Biochemist: A phenylalanine sits among methionines on the helical face we want to cover, with arginines and aspartates nearby. The target is a HEAT repeat-containing protein from Pseudomonadota, possibly just one domain of it.

Target: MSHYSKEELDRLLKSTDKNIVIDALMYLCFNIDDPEWIQDKCIEAIESGKDEDVRGLGITCIGHVARMYSQINRKKVMPVLEHQLSNESLSGRAQDALDDIESFVK

Starting minibinder: SEELEKLLKKFRRHHERFEIYLEKIVKKMEEAVEEGDFEELKKLLKRFKFRLEFYEVMRESYVEQFEEIIEENQ

The two are predicted to dock like this:
């Protein structure tokens, strides 16, 4: 089983192959025990991602951080999620992540 | 094993957070049905499908980690 460092994940997240990026996001979300770093990578995926599956996964992973750590950097995260409420494709996932923050983060 | 106990705690939390989501999303679906709001119901179902898929992928990952730890401790 492969184990990726943060440095390797940073490189994988810049791949032009969306499946490589998706796999890297899933891996870091589950395996990297650093909620601030995870949030930063998710925000990057949402803001600079070219593929809406990648951007949607970034949103969903932020919800995961809220659920598992009960910690969210609201200053960084809230503007990003709230912006996606106007994107028809992503608004449902954005609302779910916002609901998670409301439910599990003080 | 401390490793197993930590993993089990994460697994339980993952499961519990999904149960809370299910209760919330089903309540919203019931409200949409009662109001005849099929557009809202379609949106809620799409949200549920994405969340369910993420939940299932992560659950499979936890099971794989359990299997690895068990194999390592025989």
């Amino acid at each position: 089983m492969s184990h990726y460092s943060k440095e390797e994940l940073d490189r994988l997240l810049k791949s032009t192959d969306k499946n490589i990026v998706i796999d890297a996001l899933m891996y870091l979300c589950f395996n990297i025990d650093d909620p601030e770093w995870i949030q930063d990578k998710c925000i990057e995926a949402i803001e600079s991602g070219k593929d809406e599956d990648v951007r949607g996964l970034g949103i969903t992973c932020i919800g995961h951080v809220a659920r598992m750590y009960s910690q969210i950097n609201r200053k960084k995260v809230m503007p990003v999620l709230e912006h996606q409420l106007s994107n028809e494709s992503l608004s449902g996932r954005a609302q779910d992540a916002l609901d998670d923050i409301e439910s599990f983060v003080k | 094993s401390e490793e197993l106990e930590k993993l089990l705690k994460k697994f339980r939390r993952h499961h519990e957070r999904f149960e809370i989501y299910l209760e919330k999303i089903v309540k919203k679906m019931e409200e949409a049905v009662e109001e005849g709001d099929f557009e809202e119901l379609k949106k809620l179902l799409k949200r549920f499908k994405f969340r369910l898929e993420f939940y299932e992928v992560m659950r499979e990952s936890y099971v794989e980690q359990f299997e690895e730890i068990i194999e390592e401790n025989q």

Structural biologist: Every structure and outcome here is computed, and none rests on a binding measurement. In the model, the binder's first helix lies along the target's Arg67, Met68 and Phe104. Its second runs from the target's Asp96 and Asp99, past Met26, to that phenylalanine, Phe30.

Biochemist: What does R13E/F50D do? The binder's Arg13 hydrogen-bonds to the target's Ser70 and the backbone of Arg67 and Met68, while its Phe50 rests against the target's Arg93.

Structural biologist: Predicted affinity is far lower, and no reliable placement emerges. Glutamate cannot donate arginine's hydrogen bonds, and aspartate lacks the ring, so either swap could be responsible. The starting design remains the incumbent.

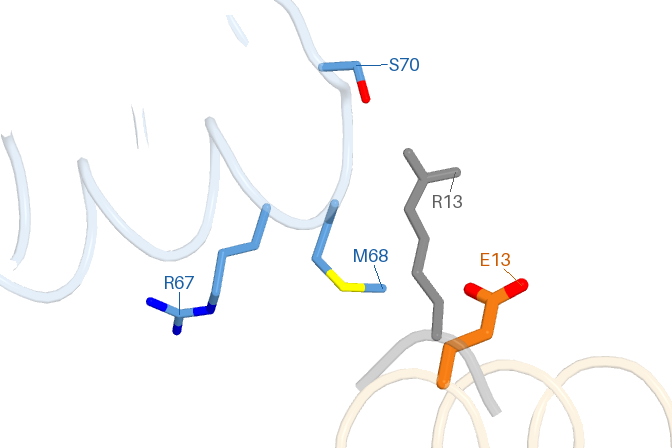
R13E near the target's Arg67, Met68 and Ser70, with the old side chain gray, the new one orange and target residues blue. In every panel, a dashed line is a polar contact in that particular model; the text counts only contacts that most of the models share.

Biochemist: And F54H? The binder's Phe54 nestles among the target's Met26, Leu57, Thr60 and His64.

Structural biologist: That design is predicted to bind more weakly. Histidine keeps the other contacts but loses Leu57. A smaller, polar ring probably suits this largely nonpolar pocket less well.

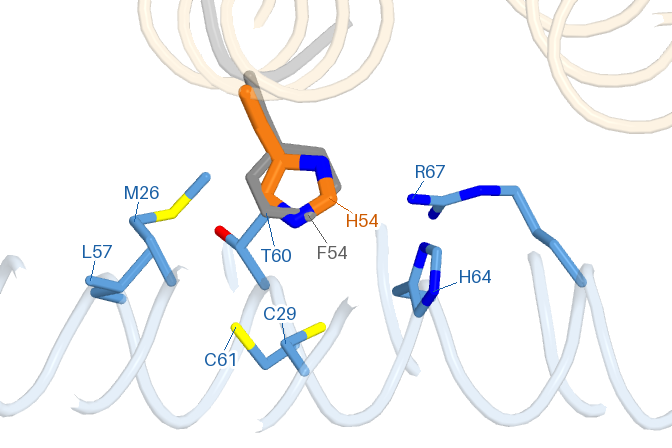
F54H with the target's Met26, Leu57, Thr60 and His64.

Biochemist: Take R17W/K46Q/M58W. Arg17 lies against the target's Arg67 and Phe104, hydrogen-bonding to the Arg67 backbone. Lys46 grazes the target's Ser89, and Met58 touches its Phe30.

Structural biologist: It is inferior by the score. Trp17 keeps the packing but drops the hydrogen bond, Gln46 has no stable contact, and Trp58 adds the target's His64. The missing bond may matter, though the swaps cannot be separated.

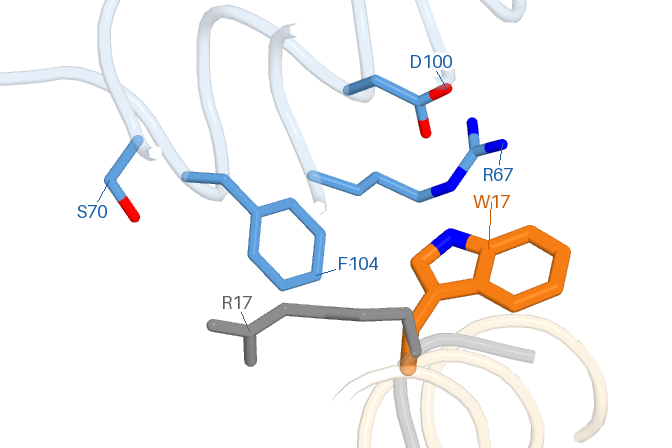
R17W beside the target's Arg67 and Phe104.

Biochemist: What about R13F/R47E/F54S? Besides Arg13 and the pocket residue, that changes Arg47, which forms salt bridges with the target's Asp96 and Asp99.

Structural biologist: This design is expected to be a much weaker binder, with no dependable pose. Plausibly it suffers from lost hydrogen bonds, an acid facing acids and an underfilled pocket together.

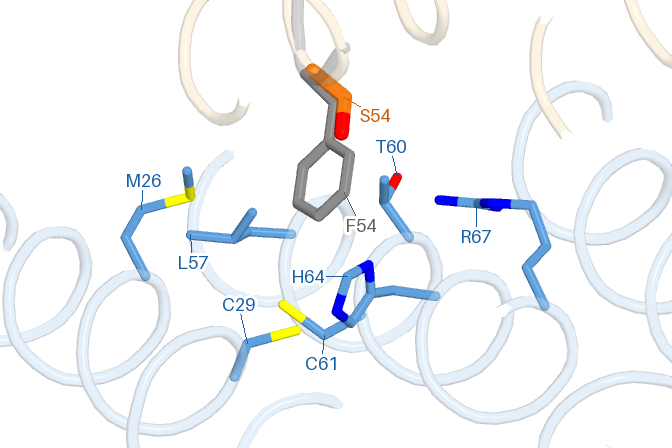
F54S overlaid on the earlier pose, near the target's Met26, Leu57 and His64.

Biochemist: Then R47A/F54L/Y62F, changing the same salt-bridging arginine and pocket ring, plus a tyrosine that only brushes the target's Met68?

Structural biologist: It is predicted to bind far worse, and its position is again uncertain. Alanine cannot pair with aspartates, and leucine is nonpolar but lacks a flat ring. No single swap can be blamed.

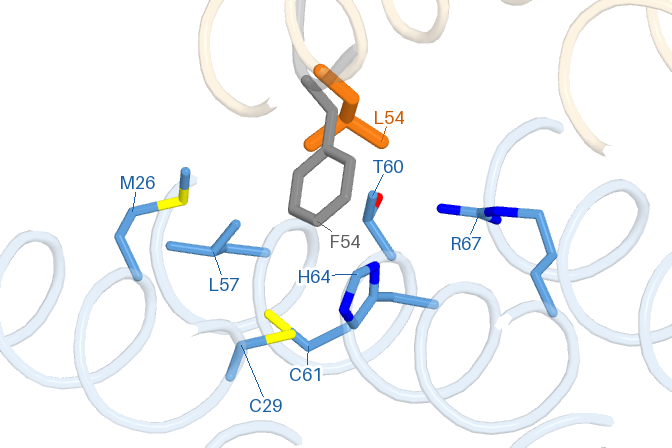
F54L overlaid on the earlier pose, near the target's Met26, Leu57 and His64.

Biochemist: How does E56S fare? The binder's Glu56 has no lasting contact with the target.

Structural biologist: Predicted affinity is higher, making this the incumbent. Ser56 makes no contact either, but elsewhere the binder's Lys10 pairs with the target's Asp33, and its Arg17 and Tyr55 hydrogen-bond to Ser70 and Arg67, respectively. The effect seems indirect; shedding a negative charge might help against an acidic target.

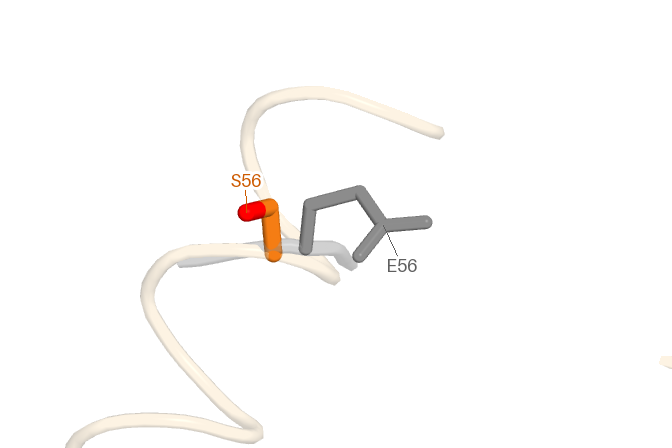
E56S, with no target residue close enough to draw.

Biochemist: On that background, H14F/F50H/S61M? His14 skims the target's Met68, Phe50 lies on its Arg93, and Ser61 touches its Phe30.

Structural biologist: The design is predicted to bind more tightly and takes over as incumbent. Phe14 settles on Met68, His50 adds a hydrogen bond to Arg93, and Met61 covers both Met26 and Phe30. The binder's Lys10 loses its salt bridge. Broader nonpolar coverage probably helps, but the credit belongs to the set.

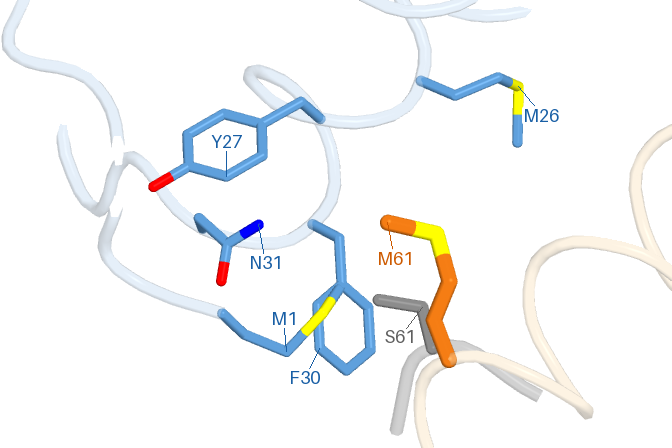
S61M near the target's Met26 and Phe30.

Biochemist: What of V57I/Y62W? Val57 touches the target's Met26, and Tyr62 now leans on its Phe30.

Structural biologist: Predicted affinity is about the same, so the incumbent stays. The larger side chains keep the same partners. The binder's Phe14 gains the target's His64 while His50 loses its hydrogen bond, perhaps an even trade.

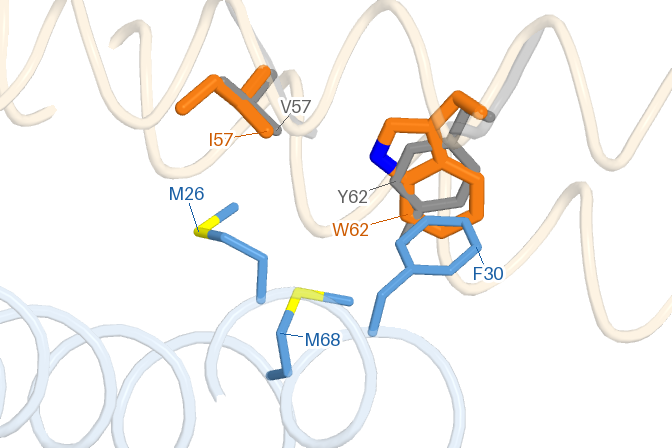
Y62W and V57I with the target's Met26, Phe30 and Met68.

Biochemist: And K28Y/M61I? Lys28 makes a salt bridge with the target's Asp99, and Met61 spans its Met26 and Phe30.

Structural biologist: That one is expected to be a weaker binder. Tyr28 hardly reaches Asp99, and Ile61 holds only Phe30. Losing the charge pair, methionine's reach, or both could account for it.

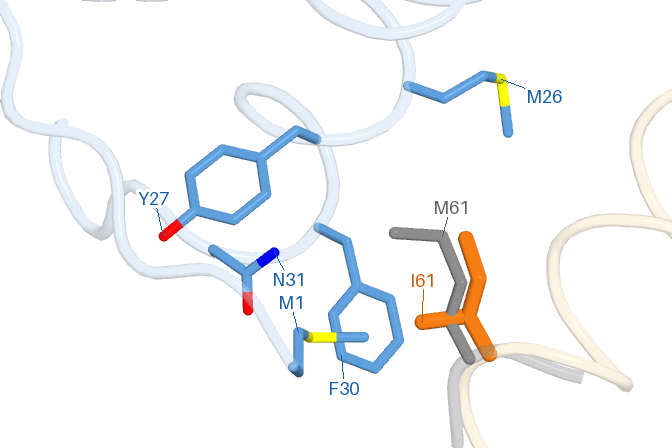
M61I near the target's Met26 and Phe30.

Biochemist: What happens with F54A alone, at the ring that sits among the target's Met26, Leu57, Thr60 and His64?

Structural biologist: Predicted affinity falls a long way. Ala54 merely grazes Thr60, and the binder's Phe14, Met58 and Gln65 each lose a contact, though Met58 picks up the target's His64. This suggests the ring both fills the pocket and steadies the wider interface.

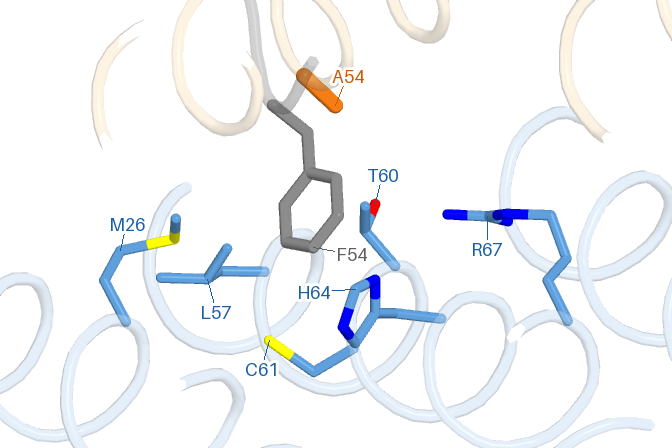
F54A with the target's Met26, Leu57, Thr60 and His64.

Biochemist: Consider R17I/H50Q/F54E. Arg17 engages the target's Arg67, Ser70 and Phe104, His50 bonds to its Arg93, and Phe54 occupies the pocket.

Structural biologist: It is far inferior by the score, with no trustworthy pose. Burying a charge in that pocket is probably costly, and isoleucine cannot replace arginine's hydrogen bonds, but the effects are entangled.

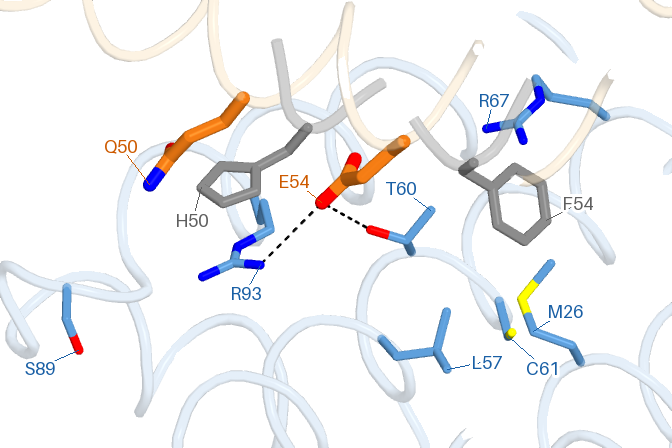
F54E and H50Q near the target's Met26, Leu57 and Arg93.

Biochemist: How about R47Q/F54Y/E64R? That alters the arginine pairing with the target's aspartates, the pocket ring, and a glutamate in glancing contact with the target's Met1.

Structural biologist: The design is predicted to bind much more weakly, and the model finds no convincing placement. Glutamine forfeits the salt bridges, and tyrosine's hydroxyl may fit the pocket poorly. Tyrosine is not tested alone, however.

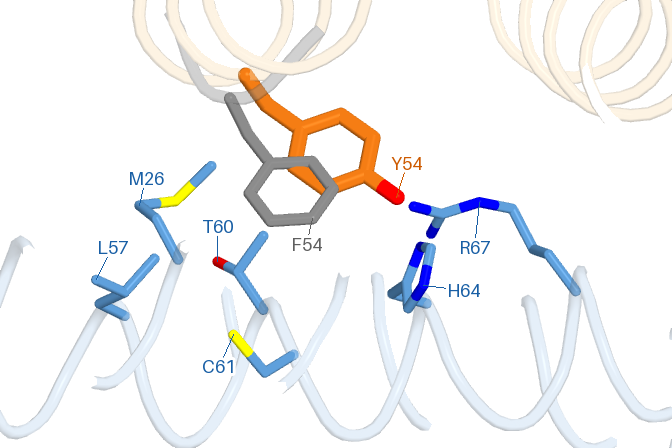
F54Y overlaid on the earlier pose, near the target's Met26, Leu57 and His64.

Biochemist: And V57I by itself, where valine meets the target's Met26?

Structural biologist: It is level with the incumbent by the score and is not kept. Ile57 still touches only Met26, so the extra carbon apparently adds little. The binder's Arg13 lets go of the target's Ser70 without evident cost.

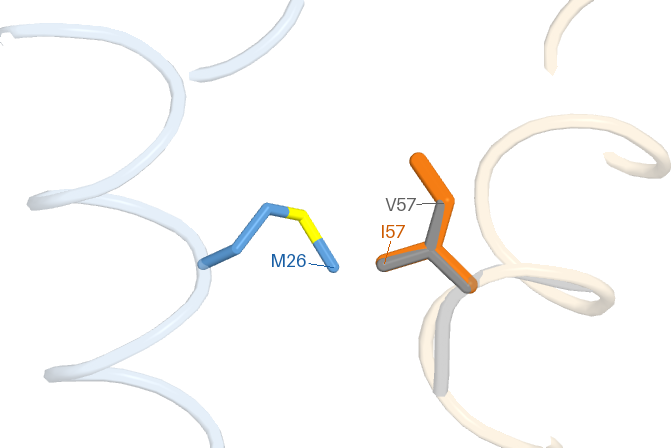
V57I beside the target's Met26.

Biochemist: What does I20S/F54W/Y62M give? Ile20 rests on the target's Phe104, Phe54 is in its pocket, and Tyr62 lies against the target's Phe30.

Structural biologist: It is predicted to bind worse. Ser20 leaves Phe104, while Met62 keeps Phe30. Trp54 reaches the target's Cys29 and Cys61 but gives up Met26, as does the binder's Met58. The larger ring may disturb the packing, though the other swaps could contribute.

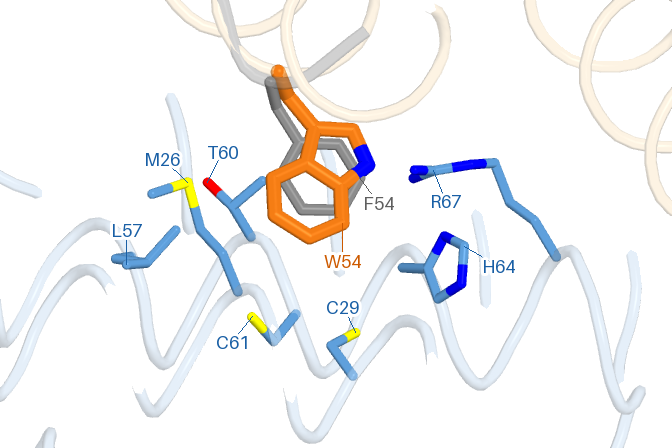
F54W with the target's Met26, Cys29, Leu57, Cys61 and His64.

Biochemist: And L7Y/I20N? Leu7 has no regular partner on the target, while Ile20 has Phe104.

Structural biologist: This design is superior by the score and becomes the incumbent. Tyr7 reaches the target's Phe30, while Asn20 comes away from Phe104, and the binder's Lys24 and Arg51 lose polar links to Ser103 and Asp100. The new aromatic contact may outweigh those losses, but neither swap is isolated.

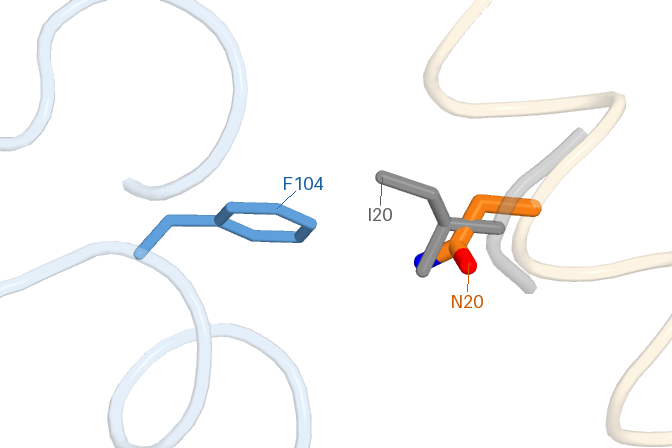
I20N near the target's Phe104.

Biochemist: What about Q65K? The binder's Gln65 lies against the target's Phe30.

Structural biologist: Predicted affinity is essentially unchanged, so glutamine stays. Lys65 keeps that contact, presumably because either side chain can lay its carbons against the ring.

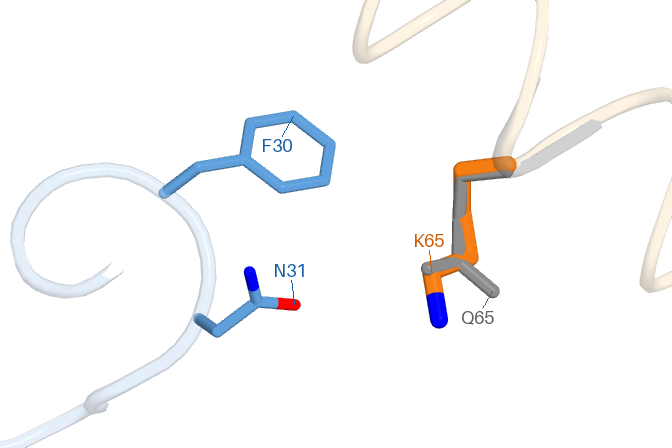
Q65K beside the target's Phe30 and Asn31.

Biochemist: Which design comes out best overall?

Structural biologist: The one carrying L7Y/H14F/I20N/F50H/E56S/S61M. It is predicted to bind far better than the start, with a confidently modelled interface.

Final minibinder: SEELEKYLKKFRRFHERFENYLEKIVKKMEEAVEEGDFEELKKLLKRFKHRLEFYSVMREMYVEQFEEIIEENQ

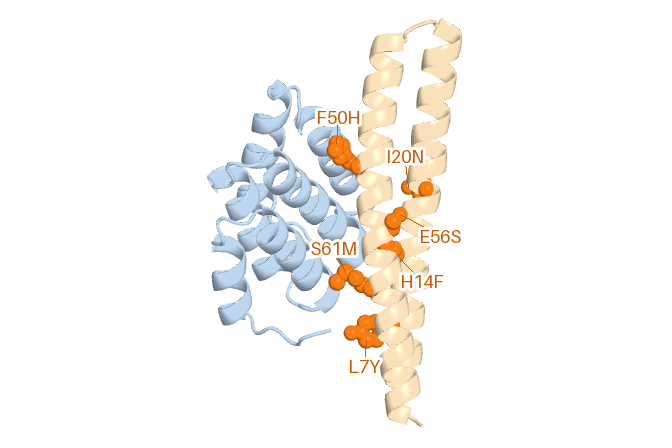
The whole final complex, with the target pale blue, the binder pale orange and side chains that differ from the start as orange spheres.

Biochemist: So what does this target want from a binder?

Structural biologist: Most clearly, the predictions favor phenylalanine at binder position 54, filling the pocket formed by the target's Met26, Leu57, Thr60 and His64. They also favor wrapping the target's Met26 and Phe30 in nonpolar or aromatic side chains, here Tyr7, Val57, Met58, Met61 and Tyr62, with Phe14 covering the target's Met68.

Around that core, they favor Arg47 and Lys28 facing the target's Asp96 and Asp99, Arg13 and Arg17 donating hydrogen bonds to its backbone at Met68 and Arg67, and His50 against its Arg93. That evidence comes from combined swaps, so it is less certain. Serine does better than glutamate at binder position 56, while 57 and 65 tolerate the similar-sized replacements tried.

Avoid shrinking Phe54 or making it polar, and be wary of enlarging it or removing those positive charges. No design that replaces Phe54 matches its incumbent in the predictions.